Substitutions in a minibinder against a DUF309 domain-containing protein

The target is a DUF309 domain-containing protein.

Target sequence: MSEIDHRRLGVDLYNATWDLLEQTDRSPEDDDEMLARAHASMYHWGRYDGVQPENMGRGHWLVSRVHAVLGQPDAAAYHAARYVTIARGGAGEPWDLAAALEASARAAGLGGDFEAADRFEAEAREVLATMDDPEDREVVEKDLATLPQRP

Starting binder sequence: QRTADMTEAELDALAAELEPPGRAALAMFRAVRRGTPTDEQVEFARAHMERIRHSSELRPILKAVMRLHHDGHSLSPRGRAIVEALSDVR

Co-folded model of the target and the binder:
Amino acid sequence: MSEIDHRRLGVDLYNATWDLLEQTDRSPEDDDEMLARAHASMYHWGRYDGVQPENMGRGHWLVSRVHAVLGQPDAAAYHAARYVTIARGGAGEPWDLAAALEASARAAGLGGDFEAADRFEAEAREVLATMDDPEDREVVEKDLATLPQRP
Amino acid sequence: QRTADMTEAELDALAAELEPPGRAALAMFRAVRRGTPTDEQVEFARAHMERIRHSSELRPILKAVMRLHHDGHSLSPRGRAIVEALSDVR
């Protein structure tokens, strides 16, 4: 019996989710597929024996982004919070925590809680201010510039 | 070792470990460094900038392109367009 290559499926489904995220005219069926792919990617990463905490964190990021794009801020917030927890535990790179807080701010803003969104953004910017890598800082700063705006 | 500092031989070895999107992004970096990026590579950067930012495989390559600019590397007009696309907020 062939062994399932969970790492490869995690990678391939992540990329396949992005193929749909980049489309401008998704049908409802494409939206369902996109969400299924994002969750499946994270599932297969979780089944990979060599998984690292940052792999799971970045899986949660993708799921959070897909829920946000689909207008589902509570689910987006849940997965962003799971990434925050993983990154605060010391997993990954310094930029992971900033990206997780950006995802939390995005979810909160989409849900209409702009006070929470402001607090998450401020915390993300505090993390960015401590980082030594200017390219990592610039990437997250650009994502912060796309946060939902107050009416 | 930062991707921006890799030799062509080291980049060949890295390319062997990448999936097709990563190989395309790496080819884009190499073209920018050489001063010979194509219109297709400019469009690749524009079409996929968010994906590149949020992929564990592609983000180091994005950083390498941005590092060339930040280190004062002379960029062709298409190289500057790629840097702008990868830095664009949408």
């Amino acid at each position: 019996m062939s062994e399932i290559d969970h790492r490869r499926l995690g990678v391939d489904l992540y990329n396949a989710t992005w193929d749909l995220l980049e489309q401008t005219d998704r049908s409802p069926e494409d939206d369902d597929e996109m969400l299924a792919r994002a969750h499946a990617s994270m599932y297969h990463w979780g089944r990979y024996d060599g998984v690292q905490p940052e792999n799971m964190g970045r899986g949660h990021w993708l799921v959070s982004r897909v829920h946000a794009v689909l207008g589902q801020p509570d689910a987006a917030a849940y997965h962003a919070a799971r990434y925050v927890t993983i990154a605060r535990g010391g997993a990954g790179e310094p930029w992971d925590l900033a990206a997780a807080l950006e995802a939390s701010a995005r979810a909160a803003g989409l849900g209409g809680d702009f006070e929470a969104a402001d607090r998450f953004e401020a915390e993300a910017r505090e993390v960015l201010a401590t980082m030594d890598d200017p390219e990592d800082r610039e990437v997250v700063e650009k994502d912060l510039a796309t946060l939902p705006q107050r009416p | 070792q930062r991707t921006a500092d890799m030799t062509e031989a080291e980049l060949d070895a890295l390319a062997a470990e990448l999936e097709p999107p990563g190989r395309a992004a790496l080819a884009m970096f190499r073209a920018v460094r050489r001063g010979t990026p194509t219109d297709e590579q400019v469009e690749f950067a524009r079409a996929h900038m968010e994906r590149i930012r949020h992929s564990s495989e592609l983000r180091p390559i994005l950083k390498a392109v941005m590092r060339l600019h930040h280190d004062g590397h002379s960029l062709s007009p298409r190289g500057r367009a790629i840097v702008e696309a990868l830095s664009d907020v949408r």

All structures and binding effects described here come from computation, and none has been measured.

Round 1. What do R51D and M66Q do to the starting binder?

Prediction: The modelled interaction gets much weaker, and the start is kept. Binder Arg51, in helix 3, lies against target Trp18 and forms salt bridges with Asp19 and Glu22. Binder Met66, in helix 4, contacts target Glu135, Glu138 and Val139. The variant cannot be placed reliably, so repulsion between the new aspartate and the target's acids is only an inference.

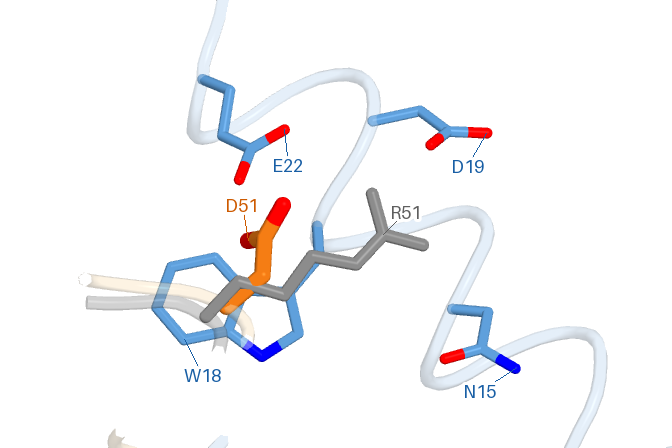
R51D laid onto the earlier pose, with the old side chain gray, the new one orange and target Asn15, Trp18, Asp19 and Glu22 blue. Throughout, dashed lines are the polar contacts of just the one model drawn; the text follows the consensus of the predictions, so the two can differ.

Round 2. How does the start fare with R51M and R59G?

Prediction: It ranks far worse, with no dependable binding geometry. Binder Arg59 normally rests on target Trp95 and Val139 and pairs with Asp136. Glycine offers no side chain for either job and may loosen helix 4, while methionine lacks Arg51's charge. The two effects cannot be separated here.

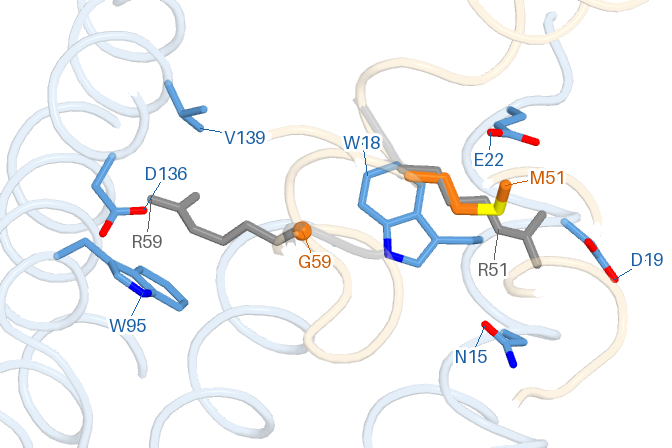
R51M and R59G laid onto the earlier pose, near target Trp18, Asp19, Glu22, Trp95, Asp136 and Val139.

Round 3. What if the start receives E50A and K63D?

Prediction: The pair is predicted to destabilize the complex greatly. Binder Glu50 contacts target Trp18 and pairs with Arg65, while binder Lys63 bridges target Asp133 and Asp136. The new arrangement is uncertain, but an aspartate at 63 would probably turn attraction into repulsion.

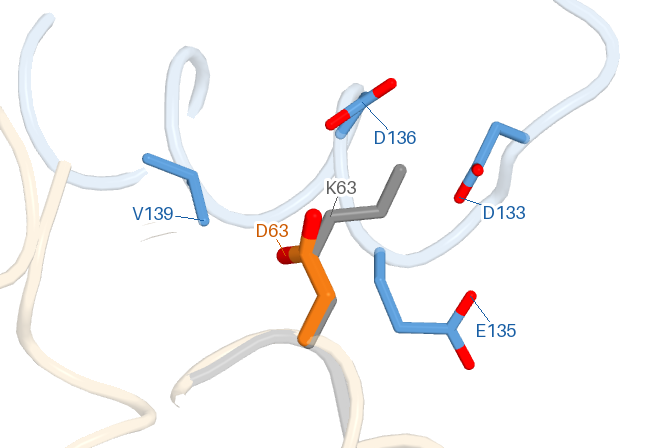
K63D laid onto the earlier pose, beside target Asp133, Glu135, Asp136 and Val139.

Round 4. How do E50Q and S56P compare with the start?

Prediction: The variant ranks better and becomes the best design so far. Binder Gln50 stays against target Trp18 but gives up the salt bridge to Arg65. In a binder loop, Ser56 only grazes target Arg58, whereas Pro56 sits against both Tyr14 and Arg58. Nearby, binder His54 gains contact with target Asp143, and binder Arg51 loses a hydrogen bond to the backbone of target Asn15. Proline may help by filling space and stiffening the loop, though neither substitution is tested alone.

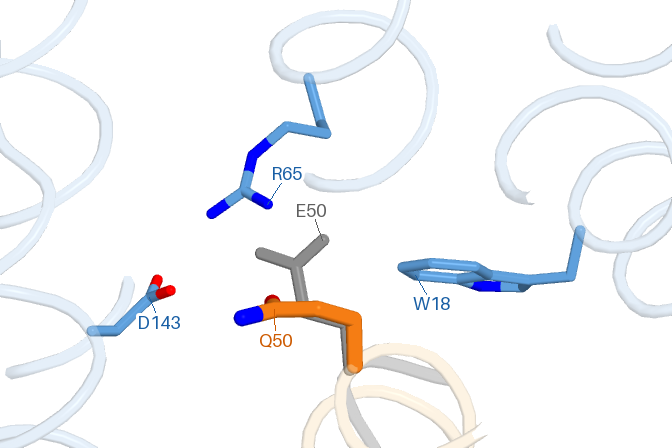
E50Q with target Trp18, Arg65 and Asp143.

Round 5. With E50Q and S56P in place, what follows from R51M and S87R?

Prediction: This is a much poorer predicted binder, and both substitutions are dropped. Methionine cannot make binder Arg51's salt bridges to target Asp19 and Glu22. Binder Ser87, in helix 5, has a backbone hydrogen bond to target Lys142, so arginine there may bring like charges together. No trustworthy pose emerges to distinguish these explanations.

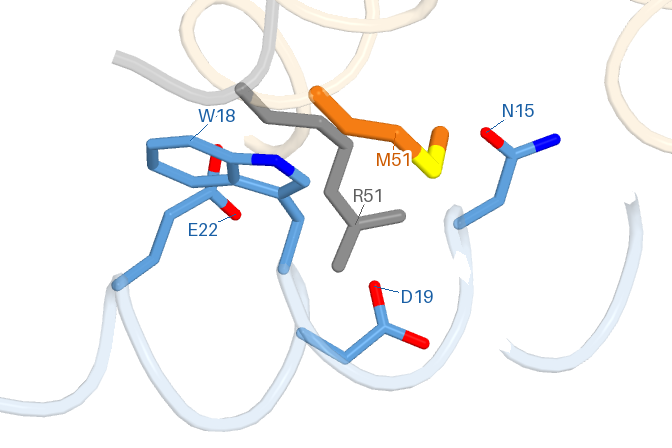
R51M with target Asn15, Trp18, Asp19 and Glu22.

Round 6. What is the effect of R59A and L62V on the best design so far?

Prediction: The modelled interaction weakens sharply. Binder Arg59 and Leu62 both cover target Val139 from helix 4. Shorter side chains would presumably expose that nonpolar patch, and alanine cannot pair with target Asp136, although the variant's own contacts are unresolved.

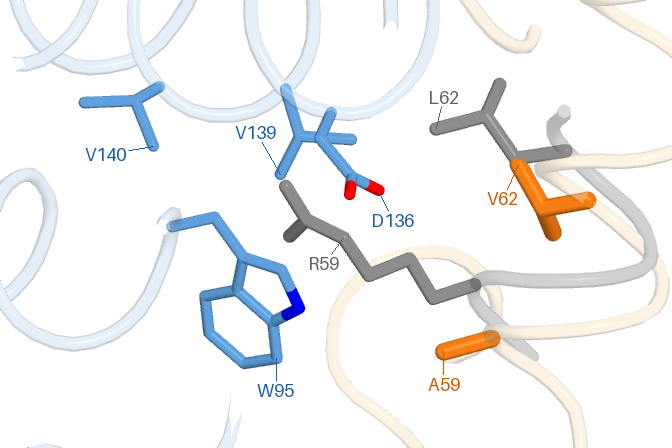
R59A and L62V with target Trp95, Asp136, Val139 and Val140.

Round 7. How does the same design respond to R51Y, R53L and R59L?

Prediction: It ranks far worse and finds no clear position on the target. Binder Arg53 ordinarily touches target Val139 and Lys142, while the other two arginines pair with target Asp19, Glu22 and Asp136. Removing three positive charges plausibly spoils the match to this largely acidic surface.

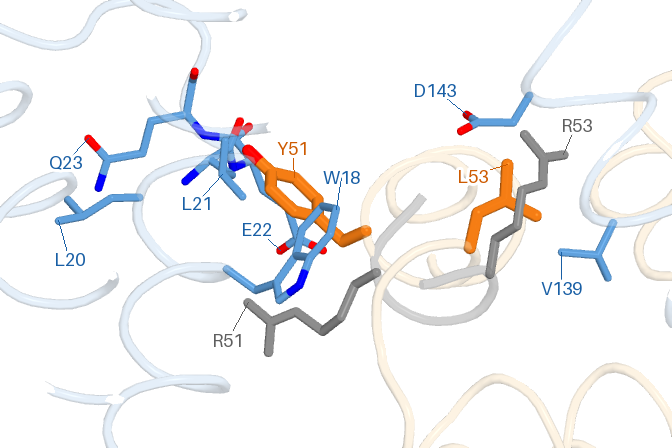
R51Y and R53L laid onto the earlier pose, near target Trp18, Glu22, Val139 and Asp143.

Round 8. What happens with L62Y and H70R?

Prediction: The modelled interaction gets much stronger, and both substitutions join the best design so far. Binder His70 hydrogen-bonds to target Glu135 and Glu138, whereas Arg70 forms salt bridges with both and reaches target Pro134. A long, positively charged side chain seems well suited to that acidic pair. Binder Tyr62 meets target Val139 as leucine does, and its larger ring may also contribute. The gain comes even though binder His54 loses a backbone hydrogen bond to target Tyr14 and binder Met66 leaves target Glu138.

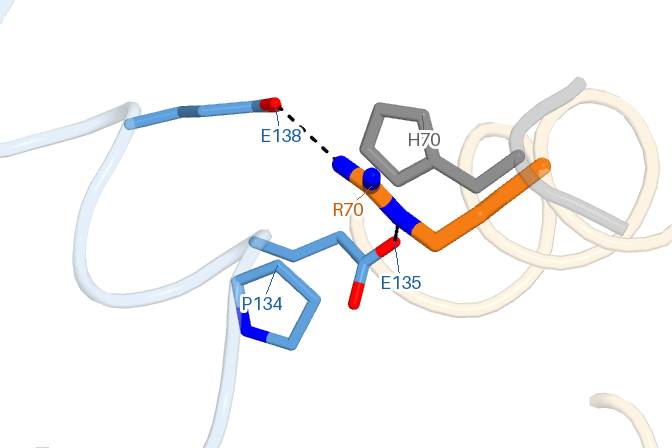
H70R with target Pro134, Glu135 and Glu138.

Round 9. Where do K63H and S87E leave this updated design?

Prediction: They make it a much poorer predicted binder and are not kept. Binder His63 still touches target Glu135, but a hydrogen bond to Asp136 replaces lysine's salt bridges to Asp133 and Asp136. Binder Glu87 makes a backbone hydrogen bond to target Lys142, which Ser87 now only skims. Since histidine is mostly neutral, lost charge pairing is a likely cause, though Glu87 may share responsibility.

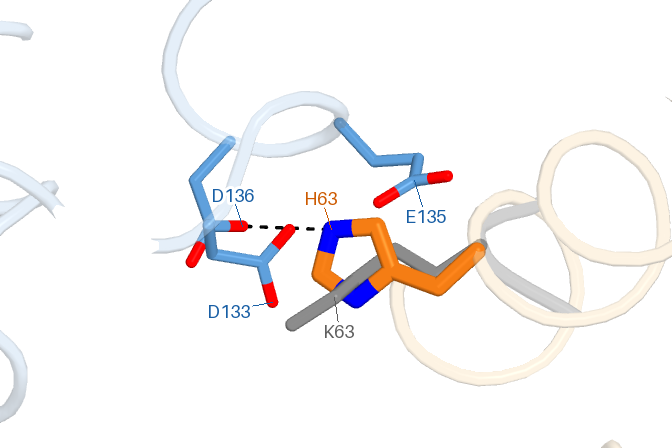
K63H with target Asp133, Glu135 and Asp136.

Round 10. What do Q50V and R51I do to the best design so far?

Prediction: A large destabilization of the complex is expected. Binder Val50 keeps the contact with target Trp18. Binder Ile51 lies against target Asn15, Trp18 and Glu22 without arginine's salt bridges. New contacts appear elsewhere, but binder His48 no longer rests against target Glu22, nor binder Pro56 against target Arg58. Beyond the lost charge, two adjacent beta-branched residues may sit poorly in helix 3.

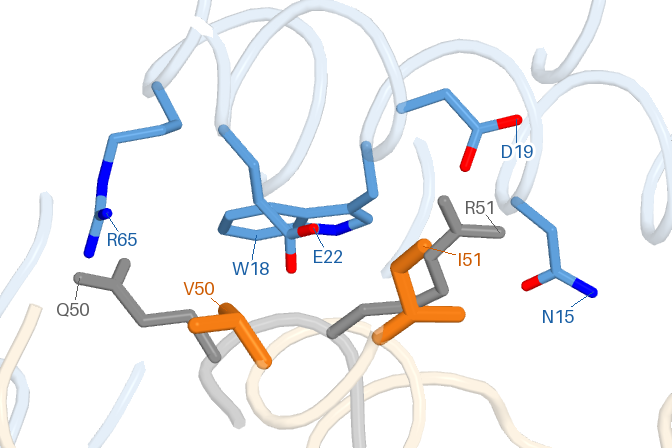
R51I and Q50V with target Asn15, Trp18, Asp19, Glu22 and Arg65.

Round 11. How does a variant with R59S and R70L rank?

Prediction: It ranks far worse than the best design so far. Binder Ser59 makes no lasting contact, giving up target Trp95, Asp136 and Val139. Binder Leu70 touches target Glu135 but cannot form salt bridges with it or Glu138, and binder Met66 also slips off Glu135. Helix 4 appears to need both reach and positive charge.

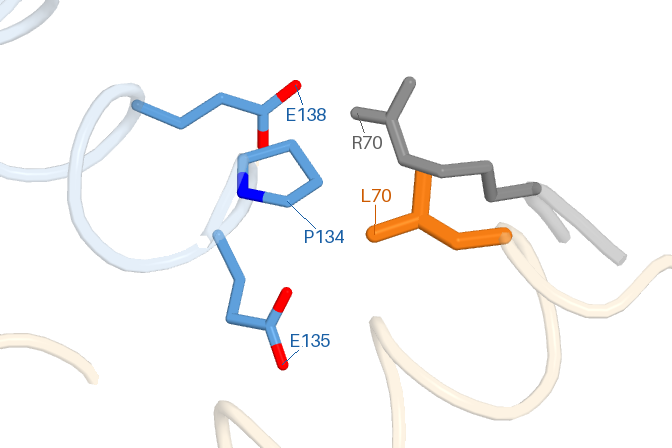
R70L with target Pro134, Glu135 and Glu138.

Round 12. What comes of E19S, D88A and R90Q, all in binder loops?

Prediction: The result is a better predicted binder, and all three are carried forward. Binder Glu19 sits close to the like charge of target Asp12, whereas Ser19 is neutral and hydrogen-bonds to target Asn15. Binder positions 88 and 90 only brush target Lys142 and Thr146, respectively, before and after. Relief of repulsion is the most visible explanation, but E19S is not tested alone.

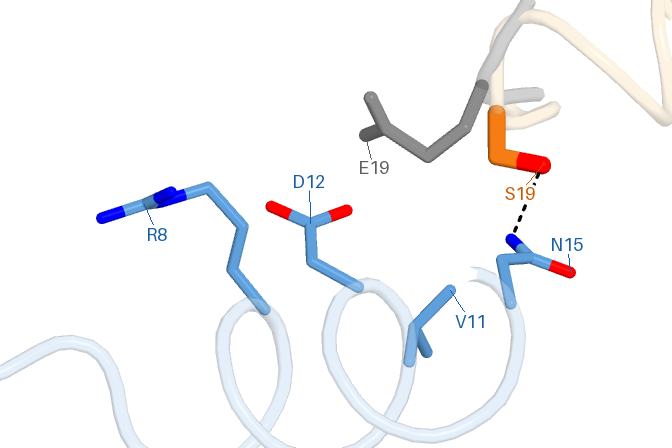
E19S with target Arg8, Val11, Asp12 and Asn15.

Round 13. What if H48Y, R53E and Y62K are added to that design?

Prediction: The modelled interaction becomes far weaker, so they are discarded. Beforehand, binder His48 hydrogen-bonds to target Glu22, binder Arg53 leans on target Lys142, and binder Tyr62 covers target Val139. Lysine may suit that valine poorly, and glutamate adds negative charge near an acidic surface, but without a reliable pose the cause stays open.

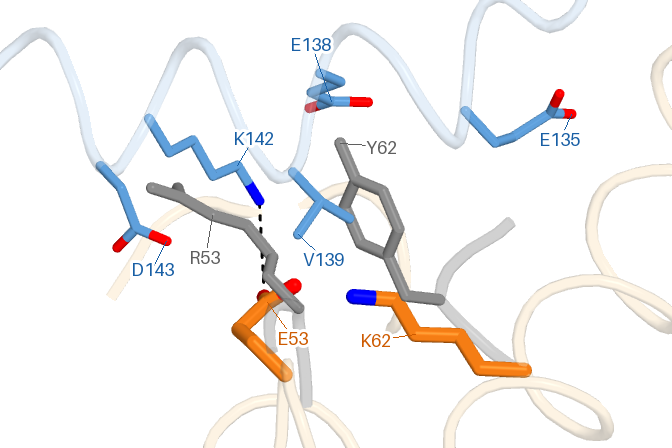
R53E and Y62K with target Glu135, Glu138, Val139, Lys142 and Asp143.

Round 14. How does the best design so far fare with P21T and R51M?

Prediction: It ranks about the same, and neither substitution is adopted. Binder Met51 loses arginine's salt bridges but contacts target Asn15 and Trp18 and makes a backbone hydrogen bond to Glu22. Binder Gln50 also engages target Glu22, while binder His48 lets go of it. Binder Thr21 lacks proline's contact with target Asn15, and binder Ser19 loses its hydrogen bond there. The rearranged contacts may offset the losses, which suggests that R51M alone need not explain rounds 2 and 5.

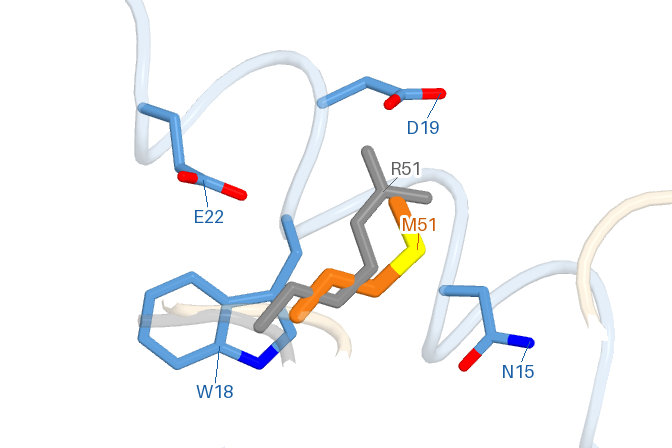
R51M with target Asn15, Trp18, Asp19 and Glu22.

Round 15. What is the outcome of H48A and H54G?

Prediction: They are predicted to destabilize the complex severely relative to the best design so far. Binder His54 nestles against target Trp18 and Trp61 and hydrogen-bonds to Asp143, whereas Gly54 has only a faint contact with target Val139. Binder Ala48 loses the hydrogen bond to target Glu22, and binder Met66 and Val89 lose contacts too. Glycine probably leaves a gap beside the tryptophans and may also weaken helix 3.

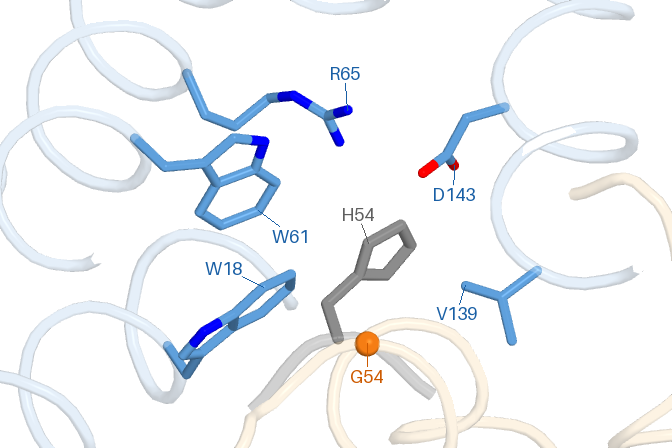
H54G with target Trp18, Trp61, Arg65, Val139 and Asp143.

Round 16. How do H48Y, R59S and M66Y compare with the best design so far?

Prediction: The variant ranks far worse and is set aside, its placement uncertain. The substitutions alter binder residues that hold target Glu22 (His48), Trp95, Asp136 and Val139 (Arg59), and Glu135 (Met66). Losing Arg59 fits the earlier pattern, though either bulky tyrosine could add to the damage.

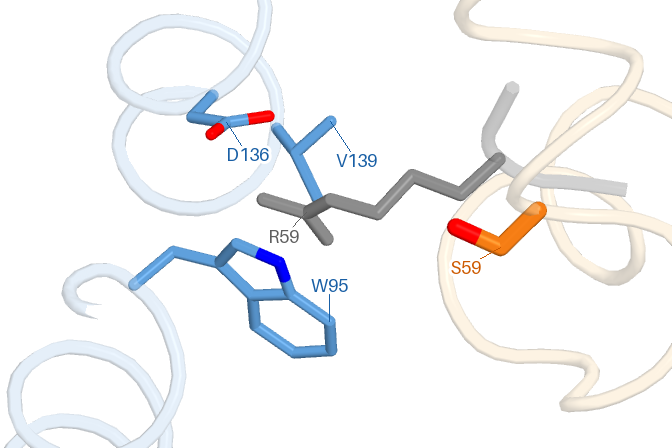
R59S with target Trp95, Asp136 and Val139.

The best design overall is that of round 12. It carries E19S, E50Q, S56P, L62Y, H70R, D88A and R90Q, ranks far better than the start and has a confidently predicted interface.

Final binder sequence: QRTADMTEAELDALAAELSPPGRAALAMFRAVRRGTPTDEQVEFARAHMQRIRHSPELRPIYKAVMRLHRDGHSLSPRGRAIVEALSAVQ

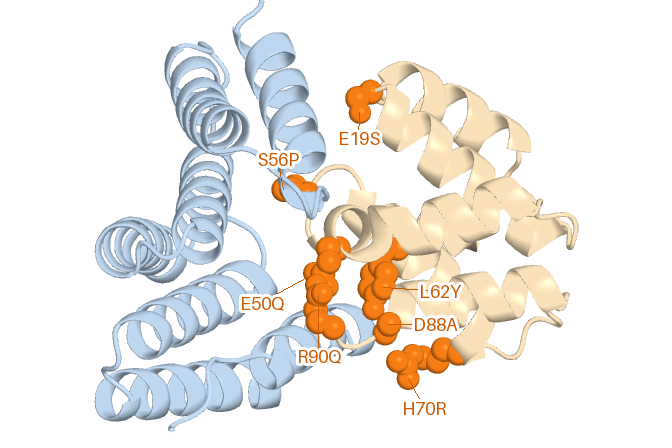
The whole final complex, with the target pale blue, the binder pale orange and the side chains that differ from the start as orange spheres.

The predictions favor long, positive side chains along binder helix 4, facing target Asp133, Glu135, Asp136 and Glu138. Binder Arg59, Lys63, Arg67 and Arg70 supply those salt bridges, while Arg59 and Tyr62 also cover target Val139. In helix 3, they favor keeping binder His54, whose ring fits against target Trp18 and Trp61 and hydrogen-bonds to Asp143. Binder Arg51 suits target Trp18, Asp19 and Glu22, although methionine is tolerated alongside P21T. In the binder's loops, the better-ranked designs have proline at 56, against target Tyr14 and Arg58, and a small neutral residue at 19, near target Asp12.

The predictions disfavor variants that put acids at binder positions 51, 53 or 63, remove positive charge from 59, 63 or 70, place valine or lysine at 62, or strip the side chain from 54. Because every round combines substitutions, each preference at a single position remains an inference.